An antibody Fv against an archaeal (2Fe-2S)-binding protein

The starting design was an antibody Fv modelled against a (2Fe-2S)-binding protein from Archaea, possibly a single domain of it, on a site made mostly of loops. All structures and binding effects described here were predicted by computation, and none was measured.

Target sequence: MSDPDTYTLEFVEEGRTIDCAADEYVLDAALEADVEIPYSCLMGICTICSARVEGDIDQSEGAALTEPEIQRGYALTCIGYPRSDLRILTSEGP

Starting design: VH: EVQLVESGGGLVQPGGSLRLSCAASGLILSNSSNRWVRQAPGKGLEWVSLITPTGVTVYADSVKGRFIISRHNSKNILYLQMNSLRAEDTAVYFCAREAITAAIDVWGQGTAVTVSA VL: DIQLTQSPSFLSASVGDRVTITCRASQGVLEELAWYQQKPGRAPKLLIYAADNLESGVPSRFSGSGSGTVFTLTISSLQPEDFATYYCQQTLYSRGTFGQGTKLEIK

The predicted pose of the binder on its target:
């Protein structure tokens, strides 16, 4: 078994760029790197952890965003896995 | 009955180490985030550390590098390893469970730590 | 860290009074603010979560309001058991900072 793919997460407003494995939640990677982003439930059932995200993110575990919100680029960082490098705007929620 | 019970507090010299334990009953610690919060004599509440359900840890700047939070999920016990203790670490240490709202809805009764020469 | 400043730090009041305690955050925290009551030698007790939601089992004389940077806790008719220290806490970010506390004493 090889290591999972690793992507770059750019937190635009925080001025931070960090690594995140494909099997690691975006929020978890942020917390490990001391990048403060908002959250509450940690289960994908509220939108407190949402951010506008450019790139490919798997948030299939989540339920709190509507399909139009997902299409506009919003993602639940607490249960989102990167599938590409991501550019993240934490102040922009739906 | 939902309960958090801390143990392991005591008197220790500066530079010493101490390990606090928090046994949970009536709740599963790993289903939520858990915290240590401390209160120095006559002072207010101060957050110390956090561990999330997935095991990510966060520390207050005053304890980072000296304290280690951990959780043994199958035993349902939260720990705080405190190293390089200083007089300003003297406090009652509370174990805490966050509700889904991130507010602390369950508190232990606390365990006292005194750091003095 | 987000700093929370409570006012007043000390409050003296009589049974039956209406009491208001204010918590100000150094930056916006949406509605993600909790209030706790603590009596001497005891663990804190959650009163209010998400600014204005009353925790189960807490008397209805307690209420909360606010959003953004300014929040209030109100006790509509003070009872003898309400003399305690009250703390606010921001619950939006992981560093979960507390206010310095407000001690409510018998006049």
């Amino acid at each position: 078994m090889s290591d999972p793919d690793t992507y770059t997460l750019e937190f635009v407003e925080e001025g931070r760029t960090i690594d995140c494995a494909a099997d690691e939640y975006v929020l978890d990677a942020a917390l490990e790197a001391d990048v403060e982003i908002p959250y509450s439930c940690l289960m994908g059932i509220c939108t407190i952890c949402s951010a506008r995200v450019e790139g490919d993110i798997d948030q299939s575990e989540g339920a709190a965003l509507t399909e139009p919100e997902i299409q506009r680029g919003y993602a639940l960082t607490c249960i989102g896995y990167p599938r590409s490098d991501l550019r993240i705007l934490t102040s922009e929620g739906p | 009955e939902v309960q958090l019970v801390e143990s392991g507090g005591g008197l220790v010299q500066p530079g010493g180490s101490l390990r606090l334990s928090c046994a949970a009953s009536g709740l599963i610690l790993s289903n939520s985030s858990n915290r240590w919060v401390r209160q120095a004599p006559g002072k207010g509440l101060e957050w110390v550390s956090l561990i999330t359900p997935t095991g990510v840890t966060v520390y207050a700047d005053s304890v980072k590098g000296r304290f280690i939070i951990s959780r043994h999920n199958s035993k349902n016990i939260l720990y705080l390893q405190m190293n390089s203790l200083r007089a300003e670490d003297t406090a009652v240490y509370f174990c805490a469970r966050e509700a889904i709202t991130a507010a602390i809805d369950v508190w232990g009764q606390g365990t006292a730590v005194t750091v003095s020469a | 860290d987000i700093q929370l400043t409570q006012s007043p730090s000390f409050l003296s009041a009589s049974v039956g009074d209406r009491v208001t305690i204010t918590c100000r955050a150094s930056q916006g925290v949406l509605e993600e603010l909790a209030w706790y009551q603590q009596k001497p030698g005891r663990a804190p007790k959650l009163l209010i979560y998400a600014a204005d939601n009353l925790e189960s089992g807490v008397p209805s004389r307690f209420s909360g309001s606010g959003s953004g940077t300014v929040f209030t806790l109100t006790i509509s008719s003070l009872q003898p058991e309400d003399f305690a220290t009250y703390y606010c806490q921001q619950t939006l970010y992981s560093r979960g900072t507390f206010g310095q506390g407000t001690k409510l004493e018998i006049k």

Binder residues carry H: for the heavy chain or L: for the light chain, and target residues have no prefix. Numbering runs sequentially along each chain.

CDR-L3, from L:Leu92 to L:Arg95, lay along the target loop from Glu36 to Tyr39. CDR-H2 touched Tyr25 and Leu42 and set H:Val56 against the helical residues Asp28, Leu31 and Glu32. In CDR-H3, H:Ile100 and H:Thr101 made backbone hydrogen bonds to Ser40, while the framework residue H:Lys64 formed a salt bridge with Asp34. Each variant was built on the best design so far, the incumbent, and compared with it.

The first variant combined H:S33Y, H:T52L and L:L92M and was expected to be a weaker binder. H:Tyr33 lay against Tyr39 and Leu42, where serine had only grazed Leu42, and H:Leu52 exchanged threonine's contact with Leu42 for Leu31. L:Met92 kept leucine's contacts with Pro38 and Tyr39. Meanwhile H:Val56 lost Leu31 and H:Ile100 lost its bond to Ser40. These losses may have outweighed the gains, but no single substitution could be blamed.

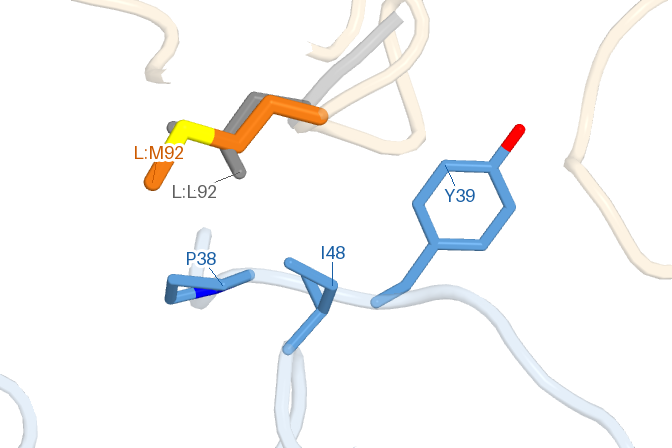
L:L92M is shown with the old side chain in gray, the new one in orange, and target residues Pro38, Tyr39 and Ile48 in blue. These views use one predicted model apiece and draw its polar contacts as dashes; only those that persist from model to model count as bonds in the text.

L:S94P was predicted to be harmful. Serine had hydrogen-bonded to Glu36 through both backbone and side chain, whereas proline only rested against Leu31, Glu36 and Tyr39. Proline has neither a backbone NH nor a hydroxyl to donate, which probably explained the cost.

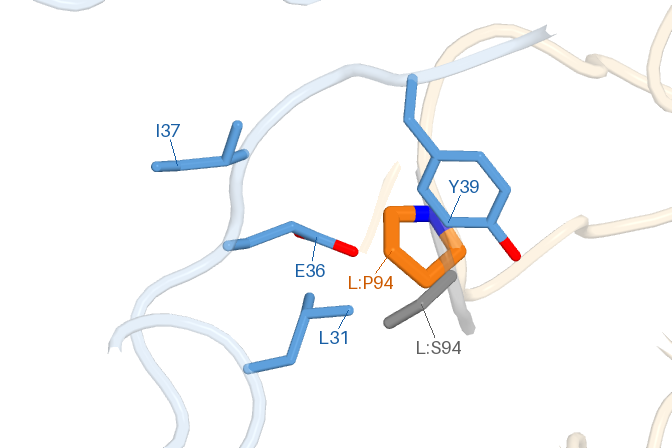
L:S94P is shown with target residues Leu31, Glu36, Ile37 and Tyr39.

At the same position, L:S94W was expected to reduce affinity. Tryptophan spread over Leu31, Tyr39 and the stretch from Asp34 to Ile37, but it too gave up the bonds to Glu36. Broader packing apparently could not replace them.

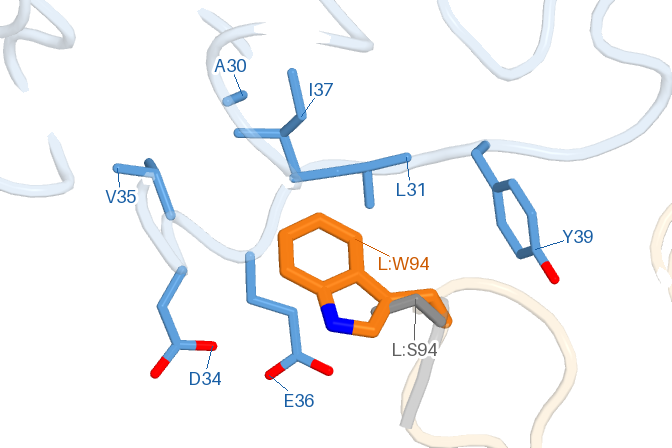
L:S94W is shown among target residues including Leu31, Asp34, Glu36 and Tyr39.

L:R95Y gave a variant expected to be a weaker binder. Tyrosine still lay against Glu36, but arginine's backbone hydrogen bond to it was gone. Removing a positive charge beside an acidic residue may also have mattered.

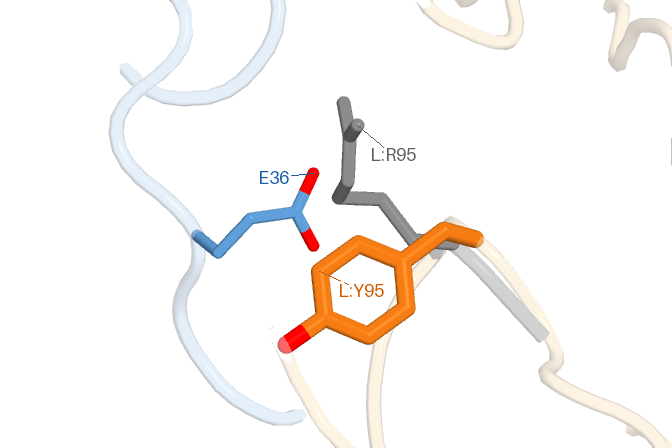
L:R95Y is shown beside target Glu36.

The substitution L:R95W was predicted to be harmful as well. Tryptophan likewise kept the packing on Glu36 and lost the bond, suggesting that an aromatic side chain here shifted the loop's backbone.

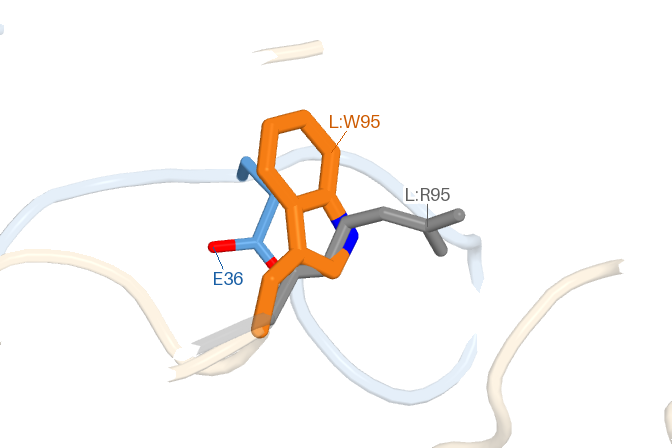
L:R95W is shown beside target Glu36.

In CDR-H2, H:V56Q was expected to reduce affinity sharply. Valine had covered Asp28, Leu31 and Glu32, while glutamine touched only Asp28. H:Val58 picked up Leu31, yet a long polar side chain seemed a poor replacement for a compact hydrophobic one against this helix.

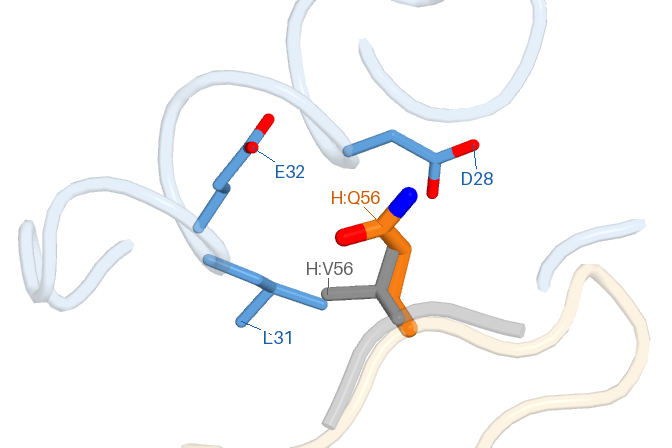
H:V56Q is shown with target residues Asp28, Leu31 and Glu32.

L:Y93N was predicted to be harmful. The tyrosine had stretched along Glu36, Ile37 and Pro38, and asparagine traded that surface for a hydrogen bond to Glu36. The ring's packing was probably worth more than the new bond.

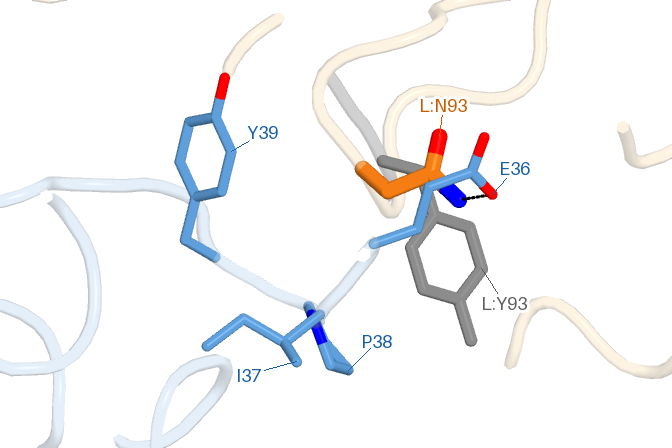
L:Y93N is shown along the target loop from Glu36 to Tyr39.

H:L50F was expected to enhance affinity, and this variant replaced the starting design as the incumbent. Leucine had scarcely reached Tyr39, whereas phenylalanine packed against it. H:Arg35 and H:Glu98 gained hydrogen bonds to Tyr39 and H:Val58 met Leu31, although L:Ser94 lost its Tyr39 contact. Those same bonds had appeared in less favored variants, so the contact between aromatic side chains was the likelier source of the gain.

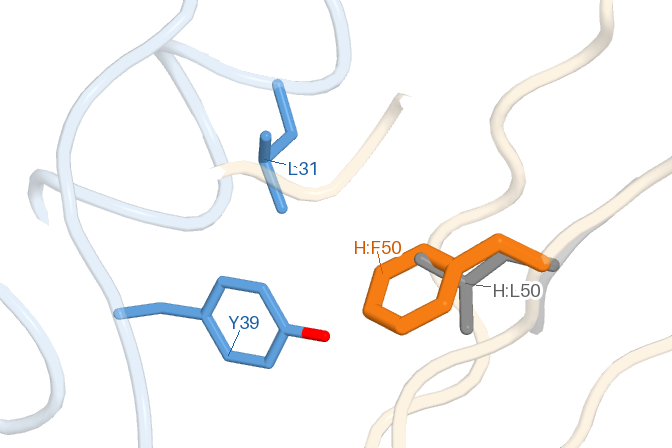
H:L50F is shown with target residues Leu31 and Tyr39.

In CDR-L1, L:E32Q was predicted to be helpful and was carried forward. Glutamate had brushed Ile48, and glutamine brushed both Ser40 and Ile48, so the contacts explained little. Shedding a negative charge near an acidic target was one plausible reason.

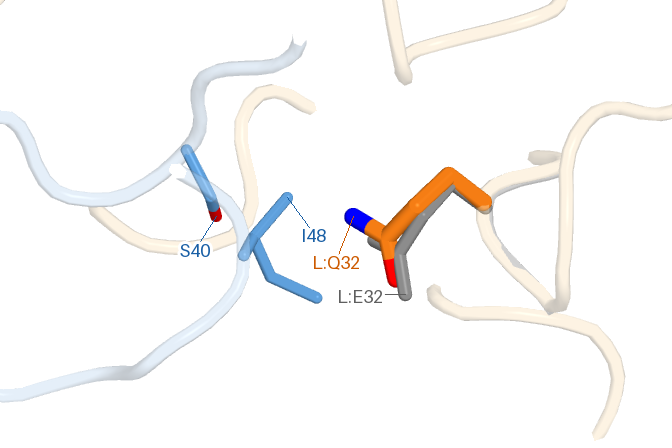
L:E32Q is shown with target residues Ser40 and Ile48.

With L:Y93D, the design was expected to be a much weaker binder. Aspartate lost tyrosine's contacts with Ile37 and Pro38 and placed a negative charge close to Glu36. The bond from L:Arg95 to Glu36 also disappeared, as did packing of H:Thr52 on Leu42 and H:Ala102 on Tyr39. Charge repulsion probably compounded the loss of the ring seen with asparagine.

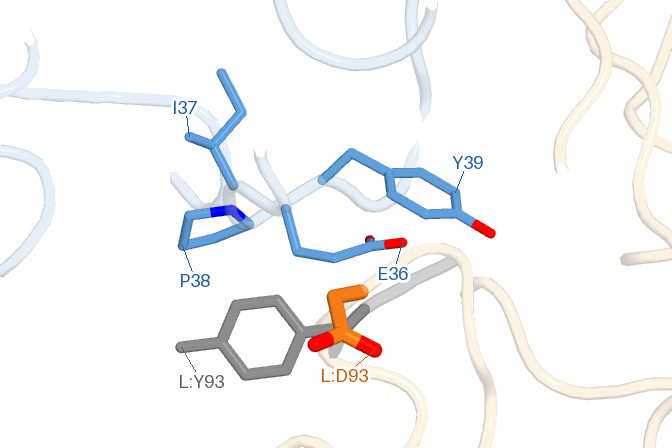
L:Y93D is shown along the target loop from Glu36 to Tyr39.

Together, H:N31S, H:T57I and L:L30R were expected to enhance affinity, and all three entered the incumbent. Neither heavy-chain position made a lasting target contact before or after. L:Leu30 had made none either, but arginine reached Pro38 and hydrogen-bonded to the backbones of Ile48 and Thr90. H:Thr54 lost Tyr25 and H:Val58 loosened from Leu31. The long, hydrogen-donating arginine was the likeliest contributor, though no variant isolated it.

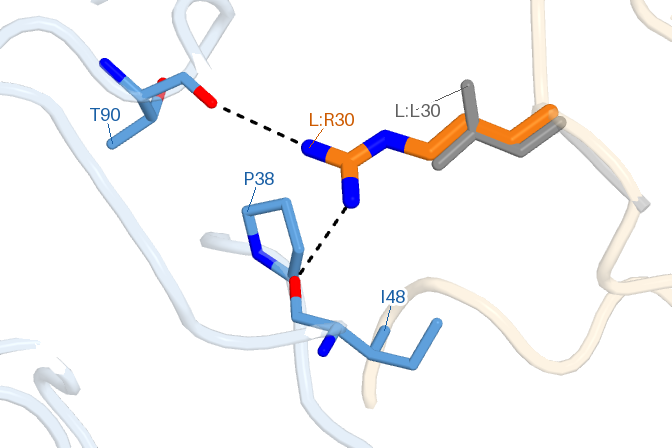
L:L30R is shown with target residues Pro38, Ile48 and Thr90.

The combination of H:S33F, L:L92S and L:S94Y was predicted to be very harmful. Previously H:Ser33 had grazed Leu42, L:Leu92 had engaged Pro38 and Tyr39, and L:Ser94 had bonded to Glu36. The variant could not be placed reliably on the target, leaving no new contacts to interpret. The result agreed with the earlier replacements of L:Ser94 but could not be assigned to that position.

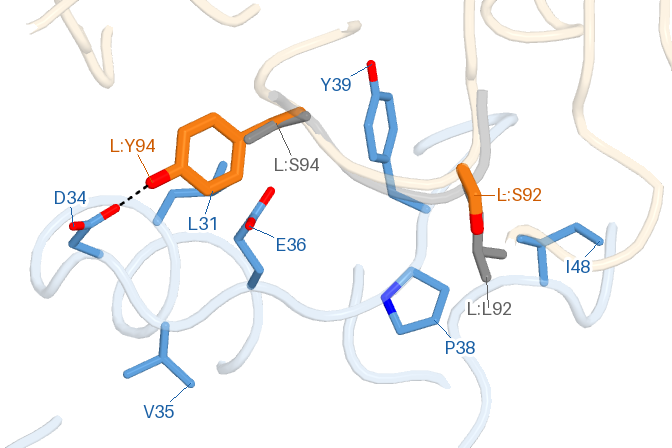
L:S94Y and L:L92S are shown with target residues including Leu31, Glu36, Pro38 and Tyr39.

H:R35W was expected to reduce affinity greatly. Arginine had hydrogen-bonded to Tyr39, while tryptophan found no stable contact. H:Phe50 lost its packing on Tyr39, H:Glu98 lost its bond there, and H:Thr52 left Leu42. The bulky ring seemed to disrupt the arrangement around Tyr39, despite some new packing elsewhere.

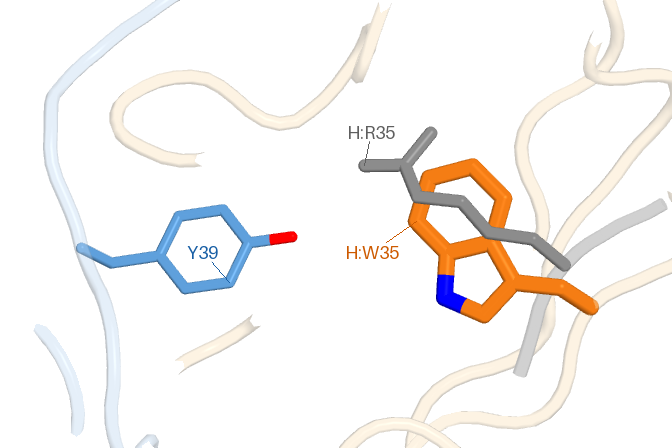
H:R35W is shown beside target Tyr39.

The H:V58A variant was expected to be a far weaker binder. Valine had only skimmed Leu31, and alanine made no steady contact. The larger changes were indirect: H:Arg35 and H:Phe50 let go of Tyr39, and the salt bridge from H:Lys64 to Asp34 broke. Valine may therefore have supported neighboring parts of the interface.

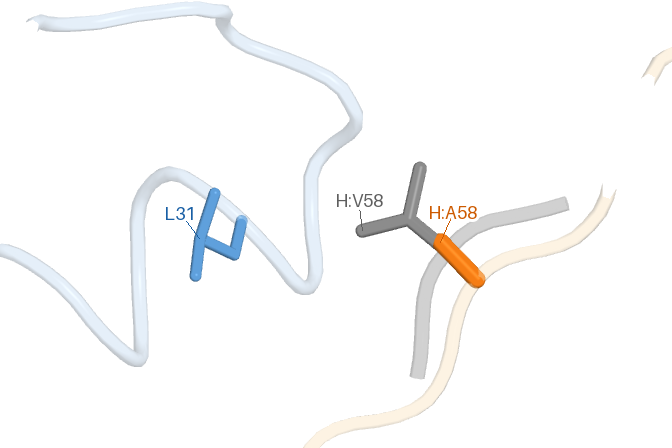
H:V58A is shown beside target Leu31.

Made together, H:F50Y, H:V58L and H:T101V were predicted to be harmful. H:Leu58 sat more fully against Leu31 than valine had, but H:Tyr50 only grazed Tyr39 and Leu42, and H:Val101 lost threonine's backbone bond to Ser40. Losing phenylalanine's packing on Tyr39 was a plausible cause, although the effects could not be separated.

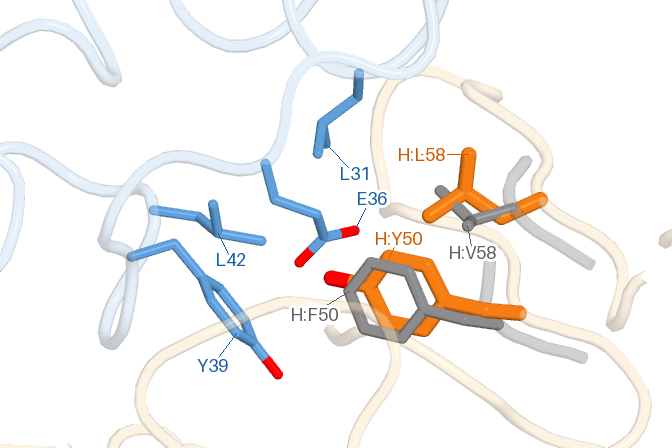
H:F50Y and H:V58L are shown with target residues Leu31, Glu36, Tyr39 and Leu42.

The best design overall carried H:N31S, H:L50F, H:T57I, L:L30R and L:E32Q. It was expected to be a much stronger binder than the starting design, and its interface was modelled with confidence.

Final design: VH: EVQLVESGGGLVQPGGSLRLSCAASGLILSSSSNRWVRQAPGKGLEWVSFITPTGVIVYADSVKGRFIISRHNSKNILYLQMNSLRAEDTAVYFCAREAITAAIDVWGQGTAVTVSA VL: DIQLTQSPSFLSASVGDRVTITCRASQGVREQLAWYQQKPGRAPKLLIYAADNLESGVPSRFSGSGSGTVFTLTISSLQPEDFATYYCQQTLYSRGTFGQGTKLEIK

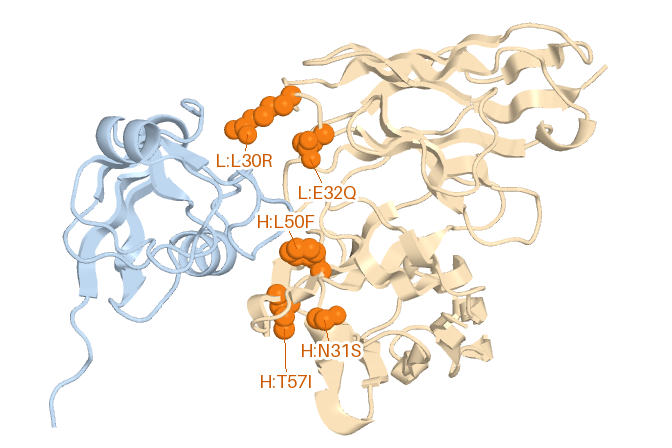
The final complex is shown with the target in pale blue, the binder in pale orange, and side chains that differ from the start as orange spheres.

The predictions favored a binder that surrounded Tyr39, with phenylalanine at H:50, hydrogen bonds from H:Arg35 and H:Glu98, and backbone pairing from L:Leu92. Along Glu36 to Pro38 they preferred a tyrosine ring at L:93, a small hydrogen-bonding serine at L:94 and arginine at L:95. Near the helix they favored compact valines at H:56 and H:58, while CDR-H3 held Ser40 and Cys41 through its backbone. Near Ile48, neutral glutamine was preferred to glutamate at L:32, and arginine probably helped at L:30. The predictions argued against negative charge beside Glu36, aromatic bulk at H:35, L:94 or L:95, proline at L:94, a long polar side chain at H:56, and trimming H:Val58 merely because it made little direct contact.